# Substitutions in an antibody against a viral tail protein

The starting design is an antibody Fv that sits across strands and loops of a tail protein from a viral metagenome. All structures and effects on binding here are computed estimates, not measurements.

Target: MVDALLKPIQKARIHNIAVSSGADFLATDLSPSKPPTLFRVMISVDTATRFSAYLIFNGADVVISHFNQGIDLVANCLYIFDILVGSLDTINFIVDDDVTINDFTVQEITAGTQ

Starting design: VH: QVQLQQSRAELARPGASVKMSCKASGYNILLGNIQWVKQRPGQALEWIGYIHLAIDSIKNNQKFKDKATLTADKSSSTAYMQLSSLTSDDSAVYYCARSRNLESYWGQGTTLTVSS VL: DIVLTQSPAILSVTPGDSVSLSCRASQSIRNFLHWYQQRSHESPRLLITYATILASGIPSRFSGNGSGTDFTLNINSVETEDFGMYFCQQDLRTPFTFGGGTKLEIK

Folding the sequences together gives this model.
Amino acid sequence: MVDALLKPIQKARIHNIAVSSGADFLATDLSPSKPPTLFRVMISVDTATRFSAYLIFNGADVVISHFNQGIDLVANCLYIFDILVGSLDTINFIVDDDVTINDFTVQEITAGTQ
Amino acid sequence: QVQLQQSRAELARPGASVKMSCKASGYNILLGNIQWVKQRPGQALEWIGYIHLAIDSIKNNQKFKDKATLTADKSSSTAYMQLSSLTSDDSAVYYCARSRNLESYWGQGTTLTVSS
Amino acid sequence: DIVLTQSPAILSVTPGDSVSLSCRASQSIRNFLHWYQQRSHESPRLLITYATILASGIPSRFSGNGSGTDFTLNINSVETEDFGMYFCQQDLRTPFTFGGGTKLEIK
Repeated sequence: MVDALLKPIQKARIHNIAVSSGADFLATDLSPSKPPTLFRVMISVDTATRFSAYLIFNGADVVISHFNQGIDLVANCLYIFDILVGSLDTINFIVDDDVTINDFTVQEITAGTQ
Repeated sequence: QVQLQQSRAELARPGASVKMSCKASGYNILLGNIQWVKQRPGQALEWIGYIHLAIDSIKNNQKFKDKATLTADKSSSTAYMQLSSLTSDDSAVYYCARSRNLESYWGQGTTLTVSS
Repeated sequence: DIVLTQSPAILSVTPGDSVSLSCRASQSIRNFLHWYQQRSHESPRLLITYATILASGIPSRFSGNGSGTDFTLNINSVETEDFGMYFCQQDLRTPFTFGGGTKLEIK
């Protein structure tokens, strides 16, 4: 049994899709499979923009997390971010500007086996 | 439940200004944008703009850039729209609206009448 | 600006008829097309979101299809409460825009 290996679970994928400023990336907020969990977010956009997440705690309280320390992503560069999401919490994503998402994935990083 | 409660109908004279409100309840105002829409009697809907509090973004339709000013107060969960230099063309019903998670909520509308 | 052109402007039907309303975009908006119903003296009500997804609480006689530039709202077996105005809206690019509307009327 390989108990120490991380086993990513793909939670979302967006490829070559336009999104508008302030629109949620996903129609439904993401929940962790086994909380608390690390979400690994990969993103590339075609135009420089600030990338942010809503963290929604217990269905009510909202915190905005600005990825990259609030600095715009560079166009066509691949970024990888990790963010912790708790058991009663959900997450979704937005950008400040109208862009095309070249690629966006969210992986849940959990312990692989039980 | 999600609710957008708009301020009372307004009667104004040409050249004046009015400020309308849209109070959000049943959800966190940081989630998504609050849009403003104009509808004159018998006419189509016109998008005025939105305010998005999470990213501190205001977008205006260029047709309304000198007419409408969008603001909000996070602590009271209330969005505002001020219309300036009123003319009879500004007489309309004004809606605030919010869409998120496959849902869309609209206020009941605020009727503005501009008469000399 | 992305122009949405709705047709027909007026659709006169008898309850029980099935109808299709058209919305055409001046450029691709992918599936960022939403259908609203507005009855007299009421706020708009979301019927279909993202071109094909039925909004919560909307009867299954409503359906949407299309992608890119050509979109259709279908009403299977029109009921008396369905008469009123229907608007499409795009929210892919600012300024967001609405179609001119289709009036669904009895007769």

Binder residues carry H: or L: for the heavy or light chain, each numbered sequentially; target residues have no prefix. H:Leu31 lies against Tyr54, Ile56 and Val62, H:Arg100 forms salt bridges with Asp24 and Asp29, and the light chain meets Ile17, Ala18 and Ser20. Each step modifies the baseline, the best design so far.

## Step 1: H:Leu102→Arg / L:Arg93→Lys

Tighter or looser binding after these substitutions?

Result: Neither, really, by prediction, so the baseline stays. H:Arg102 gives up the leucine's contact with Ala27, while L:Lys93 grazes Ser20 and Asp98 as the arginine does. The L:Leu92 backbone gains a hydrogen bond to Ser20, possibly offsetting the loss.

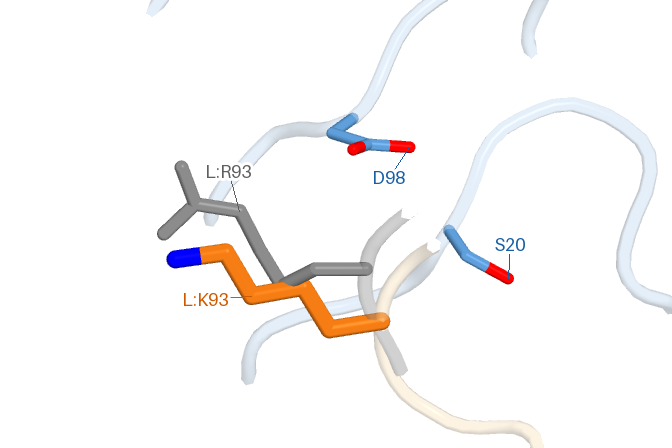
L:Arg93→Lys near Ser20 and Asp98, with the old side chain gray, the new one orange and target residues blue. Throughout, dashed lines are the polar contacts of just the one model drawn; a bond that most other predictions lack is treated as absent in the text.

## Step 2: H:Tyr50→Phe / H:Asn101→Gln

Is this pair likely to make the binder stickier?

Result: Yes, likely stickier, and both substitutions enter the baseline. Lacking the hydroxyl, H:Phe50 rests against Ser21 without hydrogen bonding. Where H:Asn101 only skims the target, the longer glutamine hydrogen bonds to Asp24 and Asp29 and touches Ala27. That reach may help, though neither substitution is tested alone.

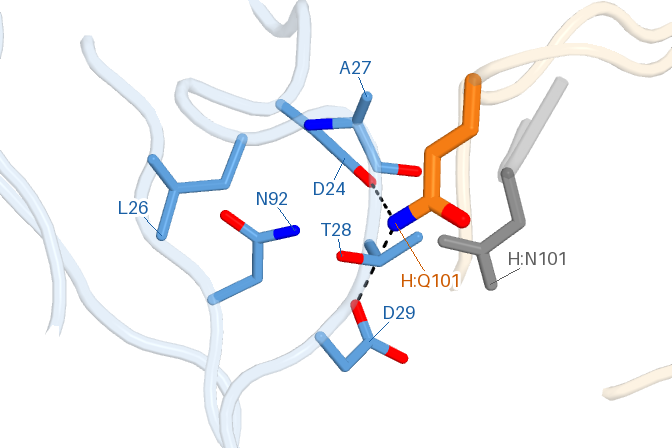
H:Asn101→Gln with nearby Asp24, Ala27 and Asp29.

## Step 3: L:Leu92→Phe / L:Phe96→Glu

Does this variant gain or lose affinity?

Result: It loses predicted affinity and is set aside. L:Phe92 meets Ala18 as the leucine does, but L:Glu96 loses the ring's contact with Ser20, and the hydrogen bond from L:Thr94 to Asp98 disappears. Replacing an aromatic ring with an unpartnered charge may be the cost.

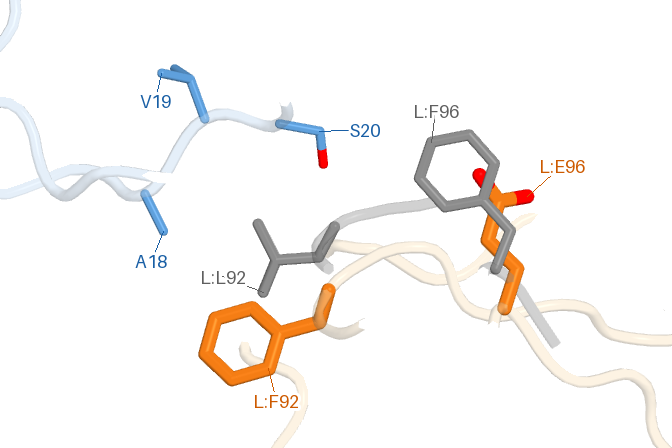
L:Leu92→Phe / L:Phe96→Glu beside Ala18, Val19 and Ser20.

## Step 4: H:Arg100→Lys / L:Phe96→Glu

Does this combination damage the interface?

Result: Yes, binding likely suffers greatly, and the baseline stands. H:Lys100 preserves the salt bridges to Asp24 and Asp29 but loses arginine's close fit against Asp24. L:Glu96 again leaves Ser20. Keeping the salt bridges is evidently insufficient, although the blame cannot be divided.

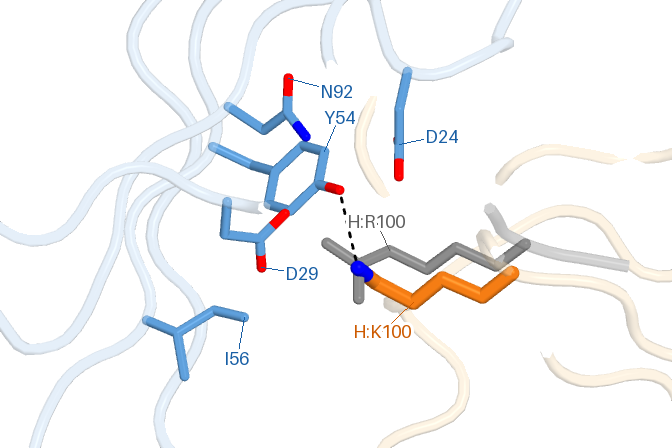
H:Arg100→Lys among Asp24, Asp29 and Tyr54.

## Step 5: H:Lys59→Phe / L:Phe32→Tyr

Would these substitutions compromise the binder's hold?

Result: Yes, they likely would, so neither is kept. L:Tyr32 turns a faint contact with Ala18 into a hydrogen bond to its backbone, but neutral H:Phe59 cannot replace the lysine's salt bridge with Asp97. The lost charge pair plausibly outweighs the new bond.

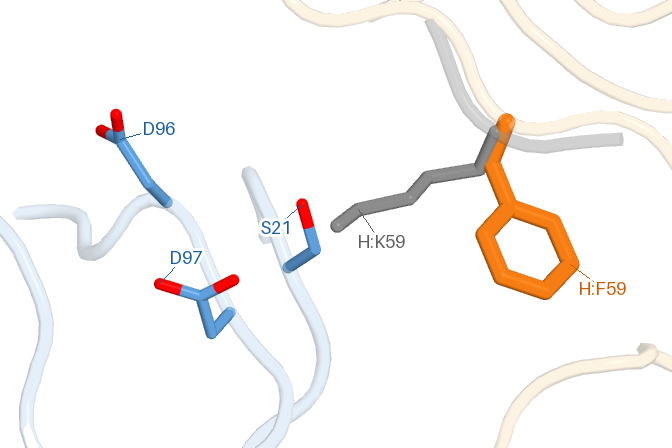
H:Lys59→Phe near Ser21, Asp96 and Asp97.

## Step 6: L:Leu92→Pro / L:Phe96→Val

Is this pair likely to harm binding?

Result: Yes, likely harmful, and it is dropped. L:Pro92 only brushes Ala18, where leucine sits snugly, and L:Val96 loses the phenylalanine's contact with Ser20. The smaller side chains probably leave this stretch less well covered.

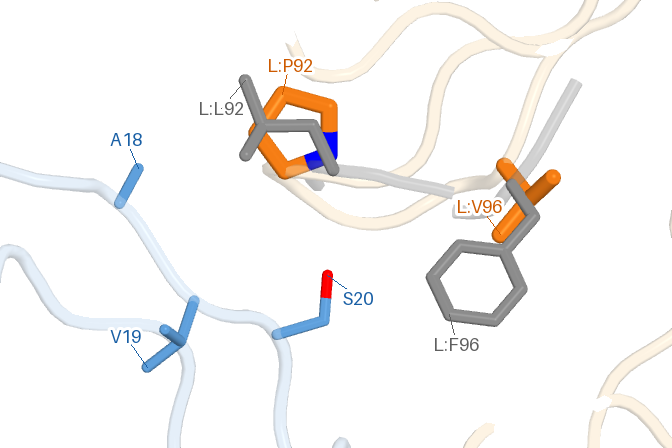
L:Leu92→Pro / L:Phe96→Val alongside Ala18, Val19 and Ser20.

## Step 7: H:Leu30→Tyr / H:Ala54→Asp

Tighter or looser binding with these replacements?

Result: Much looser, as modelled; the baseline is unchanged. H:Tyr30 still meets Val62, and H:Asp54 stays against Ile64 while adding a hydrogen bond to Tyr54. However, H:Leu31 loses Tyr54 and Ile56, and H:Asn28 loses Val62. Extra bulk, or a charge beside this hydrophobic patch, may unseat the neighboring residues.

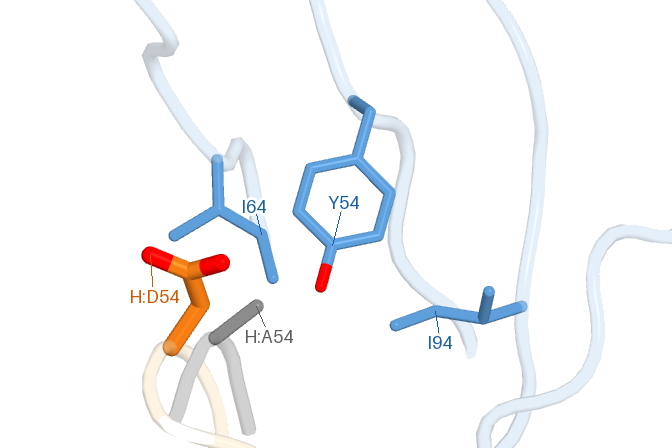
H:Ala54→Asp with Tyr54, Ile64 and Ile94.

## Step 8: H:Ile55→His

Is histidine here likely to make the binder stickier?

Result: No, likely far less sticky, so isoleucine stays. Histidine retains Ile94 and Asp96, reaches Ile64 and hydrogen bonds to Asp96. Yet this position's backbone bond to Arg50 goes, as do the contacts of H:Ala54 with Ile64 and the hydrogen bond from H:His52 to Gly22. The polar ring seems to disturb how the loop sits.

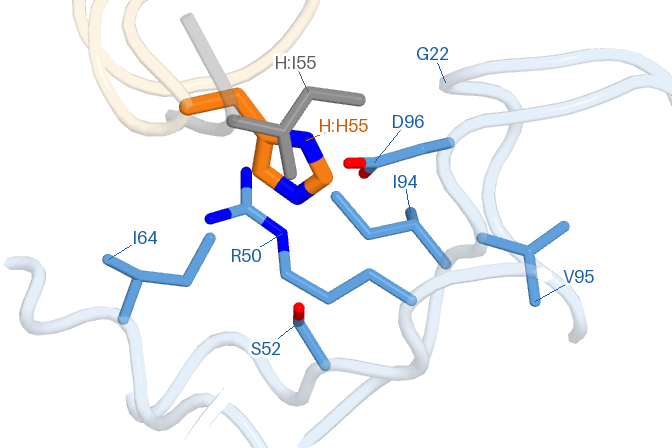
H:Ile55→His amid Arg50, Ile64, Ile94 and Asp96.

## Step 9: H:Asn33→Thr / H:Ser57→Asn

Is affinity gained or lost relative to the baseline?

Result: A gain is predicted, and both substitutions carry forward. H:Ser57 hardly reaches Ser21 and Asp96, whereas asparagine hydrogen bonds to Ser21 and the Asp96 backbone. H:Thr33 comes into light contact with Gly22, and H:Lys59 also bonds to the Asp96 backbone. This polar network may explain the pair's advantage.

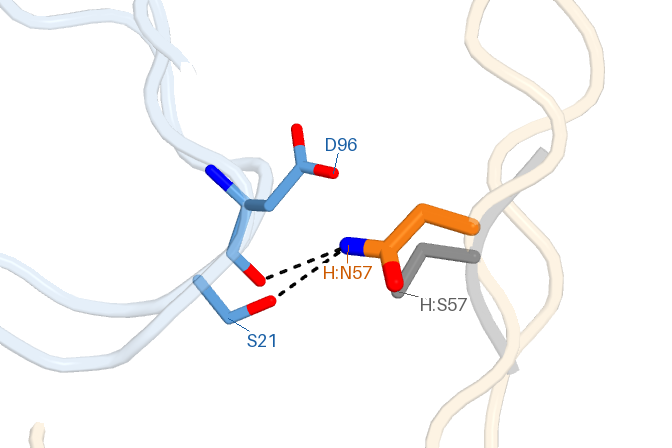
H:Ser57→Asn beside Ser21 and Asp96.

## Step 10: H:Asn57→Asp

Does this substitution damage the interface?

Result: Yes, binding likely suffers, and asparagine remains. Aspartate keeps the bond to Ser21 but loses contact with Asp96, including the backbone hydrogen bond. It lacks the amide's hydrogen donor, and its charge is probably unwelcome beside Asp96 and Asp97.

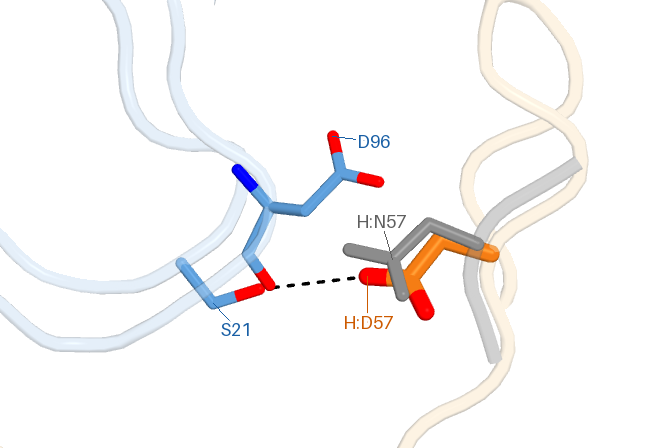
H:Asn57→Asp beside Ser21 and Asp96.

## Step 11: L:Asp91→Tyr

Would tyrosine here compromise the hold on the target?

Result: Yes, it likely would, so aspartate stays. Either residue bonds to Ser20 through its own backbone, so direct contacts do not explain the decline. The effect may be indirect: L:Leu92 loses Val19, and L:Arg30 shifts its hydrogen bond from the backbone of Ala18 to that of Asn16.

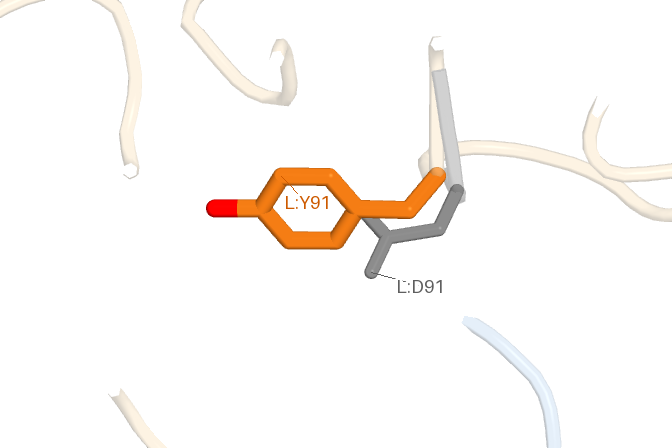
L:Asp91→Tyr, with no target residue close enough to be drawn.

## Step 12: H:His52→Arg

Is arginine here likely to harm binding?

Result: No, it is likely beneficial and joins the baseline. Histidine touches Gly22 and Ile94 and hydrogen bonds to Tyr54. Arginine keeps Ile94 and exchanges the rest for a salt bridge with Asp24 and bonds to the Ser21 and Ala23 backbones. Its long, positive side chain appears to suit this acidic loop, even though H:Asn57 loses its bond to Ser21.

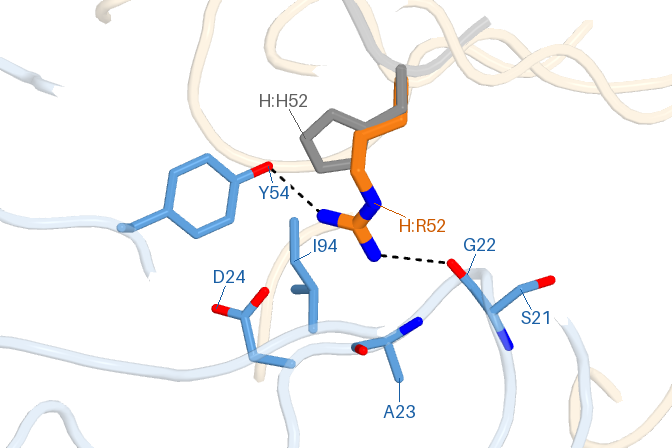
H:His52→Arg with Ser21, Ala23, Asp24, Tyr54 and Ile94.

## Step 13: H:Leu31→Tyr / H:Phe50→Tyr

Tighter or looser binding with these tyrosines?

Result: Much looser, by prediction, and neither is kept. H:Tyr31 retains Ile56 and Val62 but trades leucine's nonpolar contact with Tyr54 for hydrogen bonds to Tyr54 and Ala60. H:Tyr50 adds bonds to Ser21 and Gly22. Meanwhile H:Arg52 loses its bond to Ala23, and H:Gln101 its bond to Asp24. The new polar contacts may displace a better arrangement.

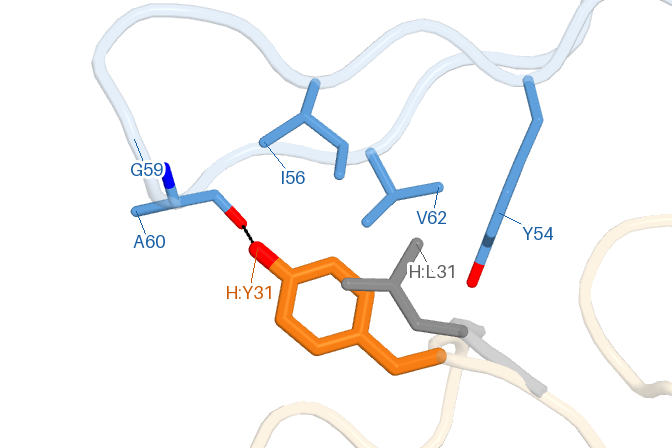
H:Leu31→Tyr among Tyr54, Ile56, Ala60 and Val62.

## Step 14: H:Arg52→Lys / H:Arg100→Lys

Does the lysine variant gain or lose affinity?

Result: It loses a great deal of predicted affinity, so both arginines stay. The lysines still pair with Asp24, but H:Lys52 bonds to the backbone of Gly22 in place of Ser21 and Ala23, and H:Lys100 loses Asp29. Arginine's broad guanidinium group probably spans partners that lysine's amine cannot hold together here.

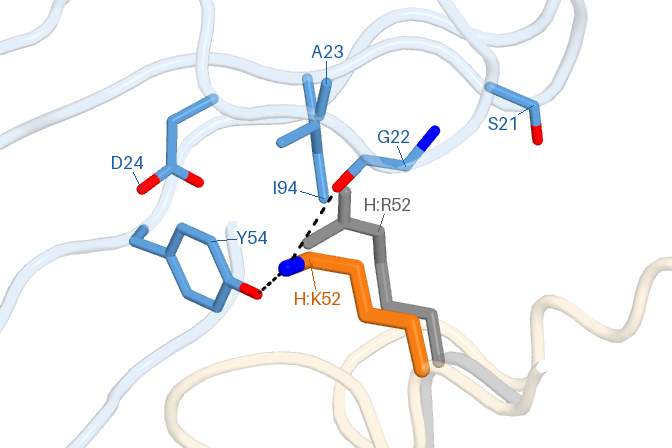
H:Arg52→Lys near Ser21, Gly22, Ala23 and Asp24.

## Step 15: H:Asn28→Met

Does methionine here damage the interface?

Result: Yes, binding likely suffers badly, and asparagine is retained. Asparagine leans on Val62, while methionine finds no lasting contact despite being more hydrophobic. That loss alone hardly explains so large a decline.

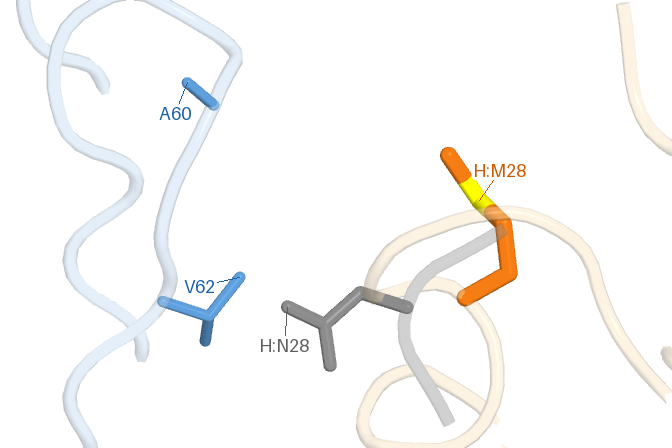
H:Asn28→Met near Ala60 and Val62.

## Step 16: H:Leu30→Val / H:Ala54→Gly

Would this pair compromise the binder's hold?

Result: Unlikely; the hold probably stays the same, and the baseline is kept. H:Gly54 loses most of alanine's contact with Ile64. H:Val30 keeps Val62, picks up Ile64 and makes a backbone hydrogen bond to Tyr54, so the changes may cancel.

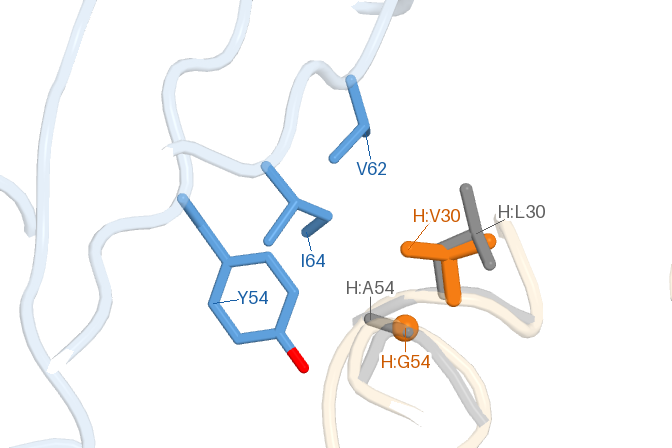
H:Leu30→Val / H:Ala54→Gly with Tyr54, Val62 and Ile64.

## Step 17: L:Thr94→Ser

Is serine here likely to make the binder stickier?

Result: No, binding is likely unchanged, and threonine stays. Serine keeps the backbone hydrogen bond to Asp98 but loses the side-chain one, which therefore seems to contribute little.

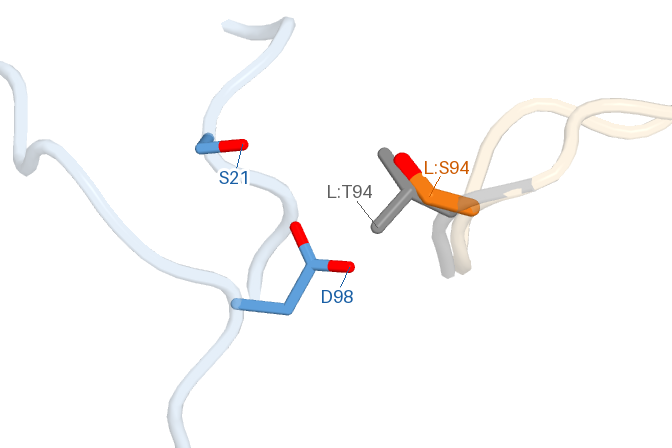
L:Thr94→Ser beside Ser21 and Asp98.

## Step 18: H:Arg52→Ile

Does the isoleucine variant gain or lose affinity?

Result: Predicted affinity falls sharply, and arginine remains. Isoleucine touches Gly22 but forfeits the Asp24 salt bridge, the bonds to Ser21 and Ala23, and the Ile94 contact. A short nonpolar side chain apparently offers this loop too little.

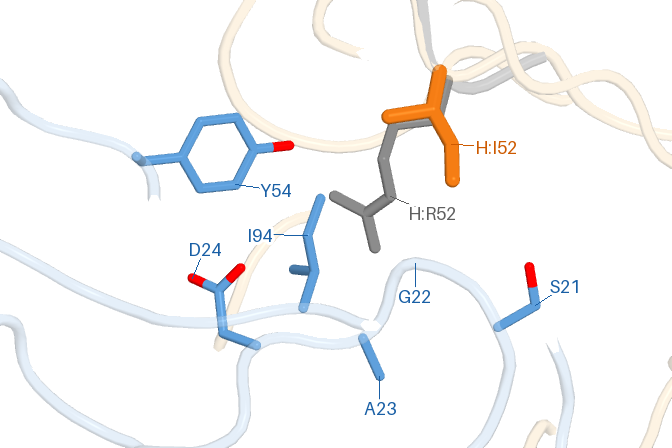
H:Arg52→Ile with Ser21, Gly22, Ala23, Asp24 and Ile94.

## The final design

The best design comes from step 12 and is predicted to bind far better than the start. It carries H:Asn33→Thr / H:Tyr50→Phe / H:His52→Arg / H:Ser57→Asn / H:Asn101→Gln.

Final design: VH: QVQLQQSRAELARPGASVKMSCKASGYNILLGTIQWVKQRPGQALEWIGFIRLAIDNIKNNQKFKDKATLTADKSSSTAYMQLSSLTSDDSAVYYCARSRQLESYWGQGTTLTVSS VL: DIVLTQSPAILSVTPGDSVSLSCRASQSIRNFLHWYQQRSHESPRLLITYATILASGIPSRFSGNGSGTDFTLNINSVETEDFGMYFCQQDLRTPFTFGGGTKLEIK

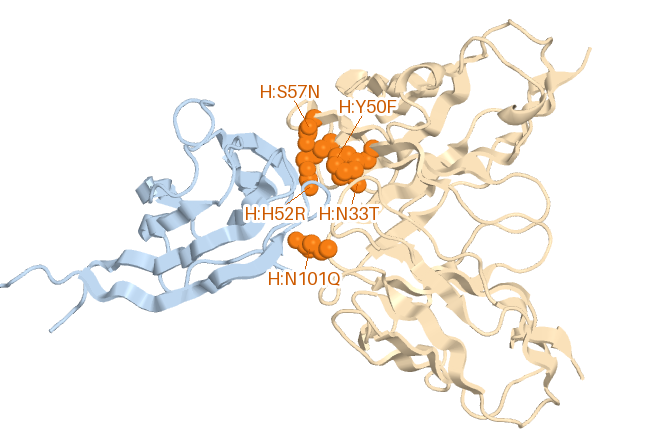
The final complex, with the target pale blue, the binder pale orange and side chains that differ from the start as orange spheres.

## What this target wants

The predictions favor positive charges and hydrogen donors facing the target's acidic loops. H:Arg52, H:Arg100 and H:Gln101 engage the Asp24 and Asp29 region, while H:Asn57 and H:Lys59 engage Asp96 and Asp97. The evidence is cleanest for H:Arg52 and H:Asn57, whose positions are each tested alone.

On the strands, they favor aliphatic H:Leu31 against Tyr54, Ile56 and Val62, H:Ile55 against His66 and Ile94, a small residue such as H:Ala54 by Ile64, and H:Asn28 beside Val62. In the light chain, they favor keeping L:Asp91 and L:Leu92 along Ala18 to Ser20. L:Phe96 also looks worth keeping, although it is only replaced in pairs and has no steady target contact in the final design. L:Arg93 and L:Thr94 appear to tolerate conservative substitutions.

The predictions disfavor lysines in place of the central arginines, a carboxylate beside Asp96, and bulky rings or added charge around the hydrophobic patch. An added hydrogen bond is a poor guide by itself, since several variants gain one while disturbing neighboring contacts and are predicted to bind less well.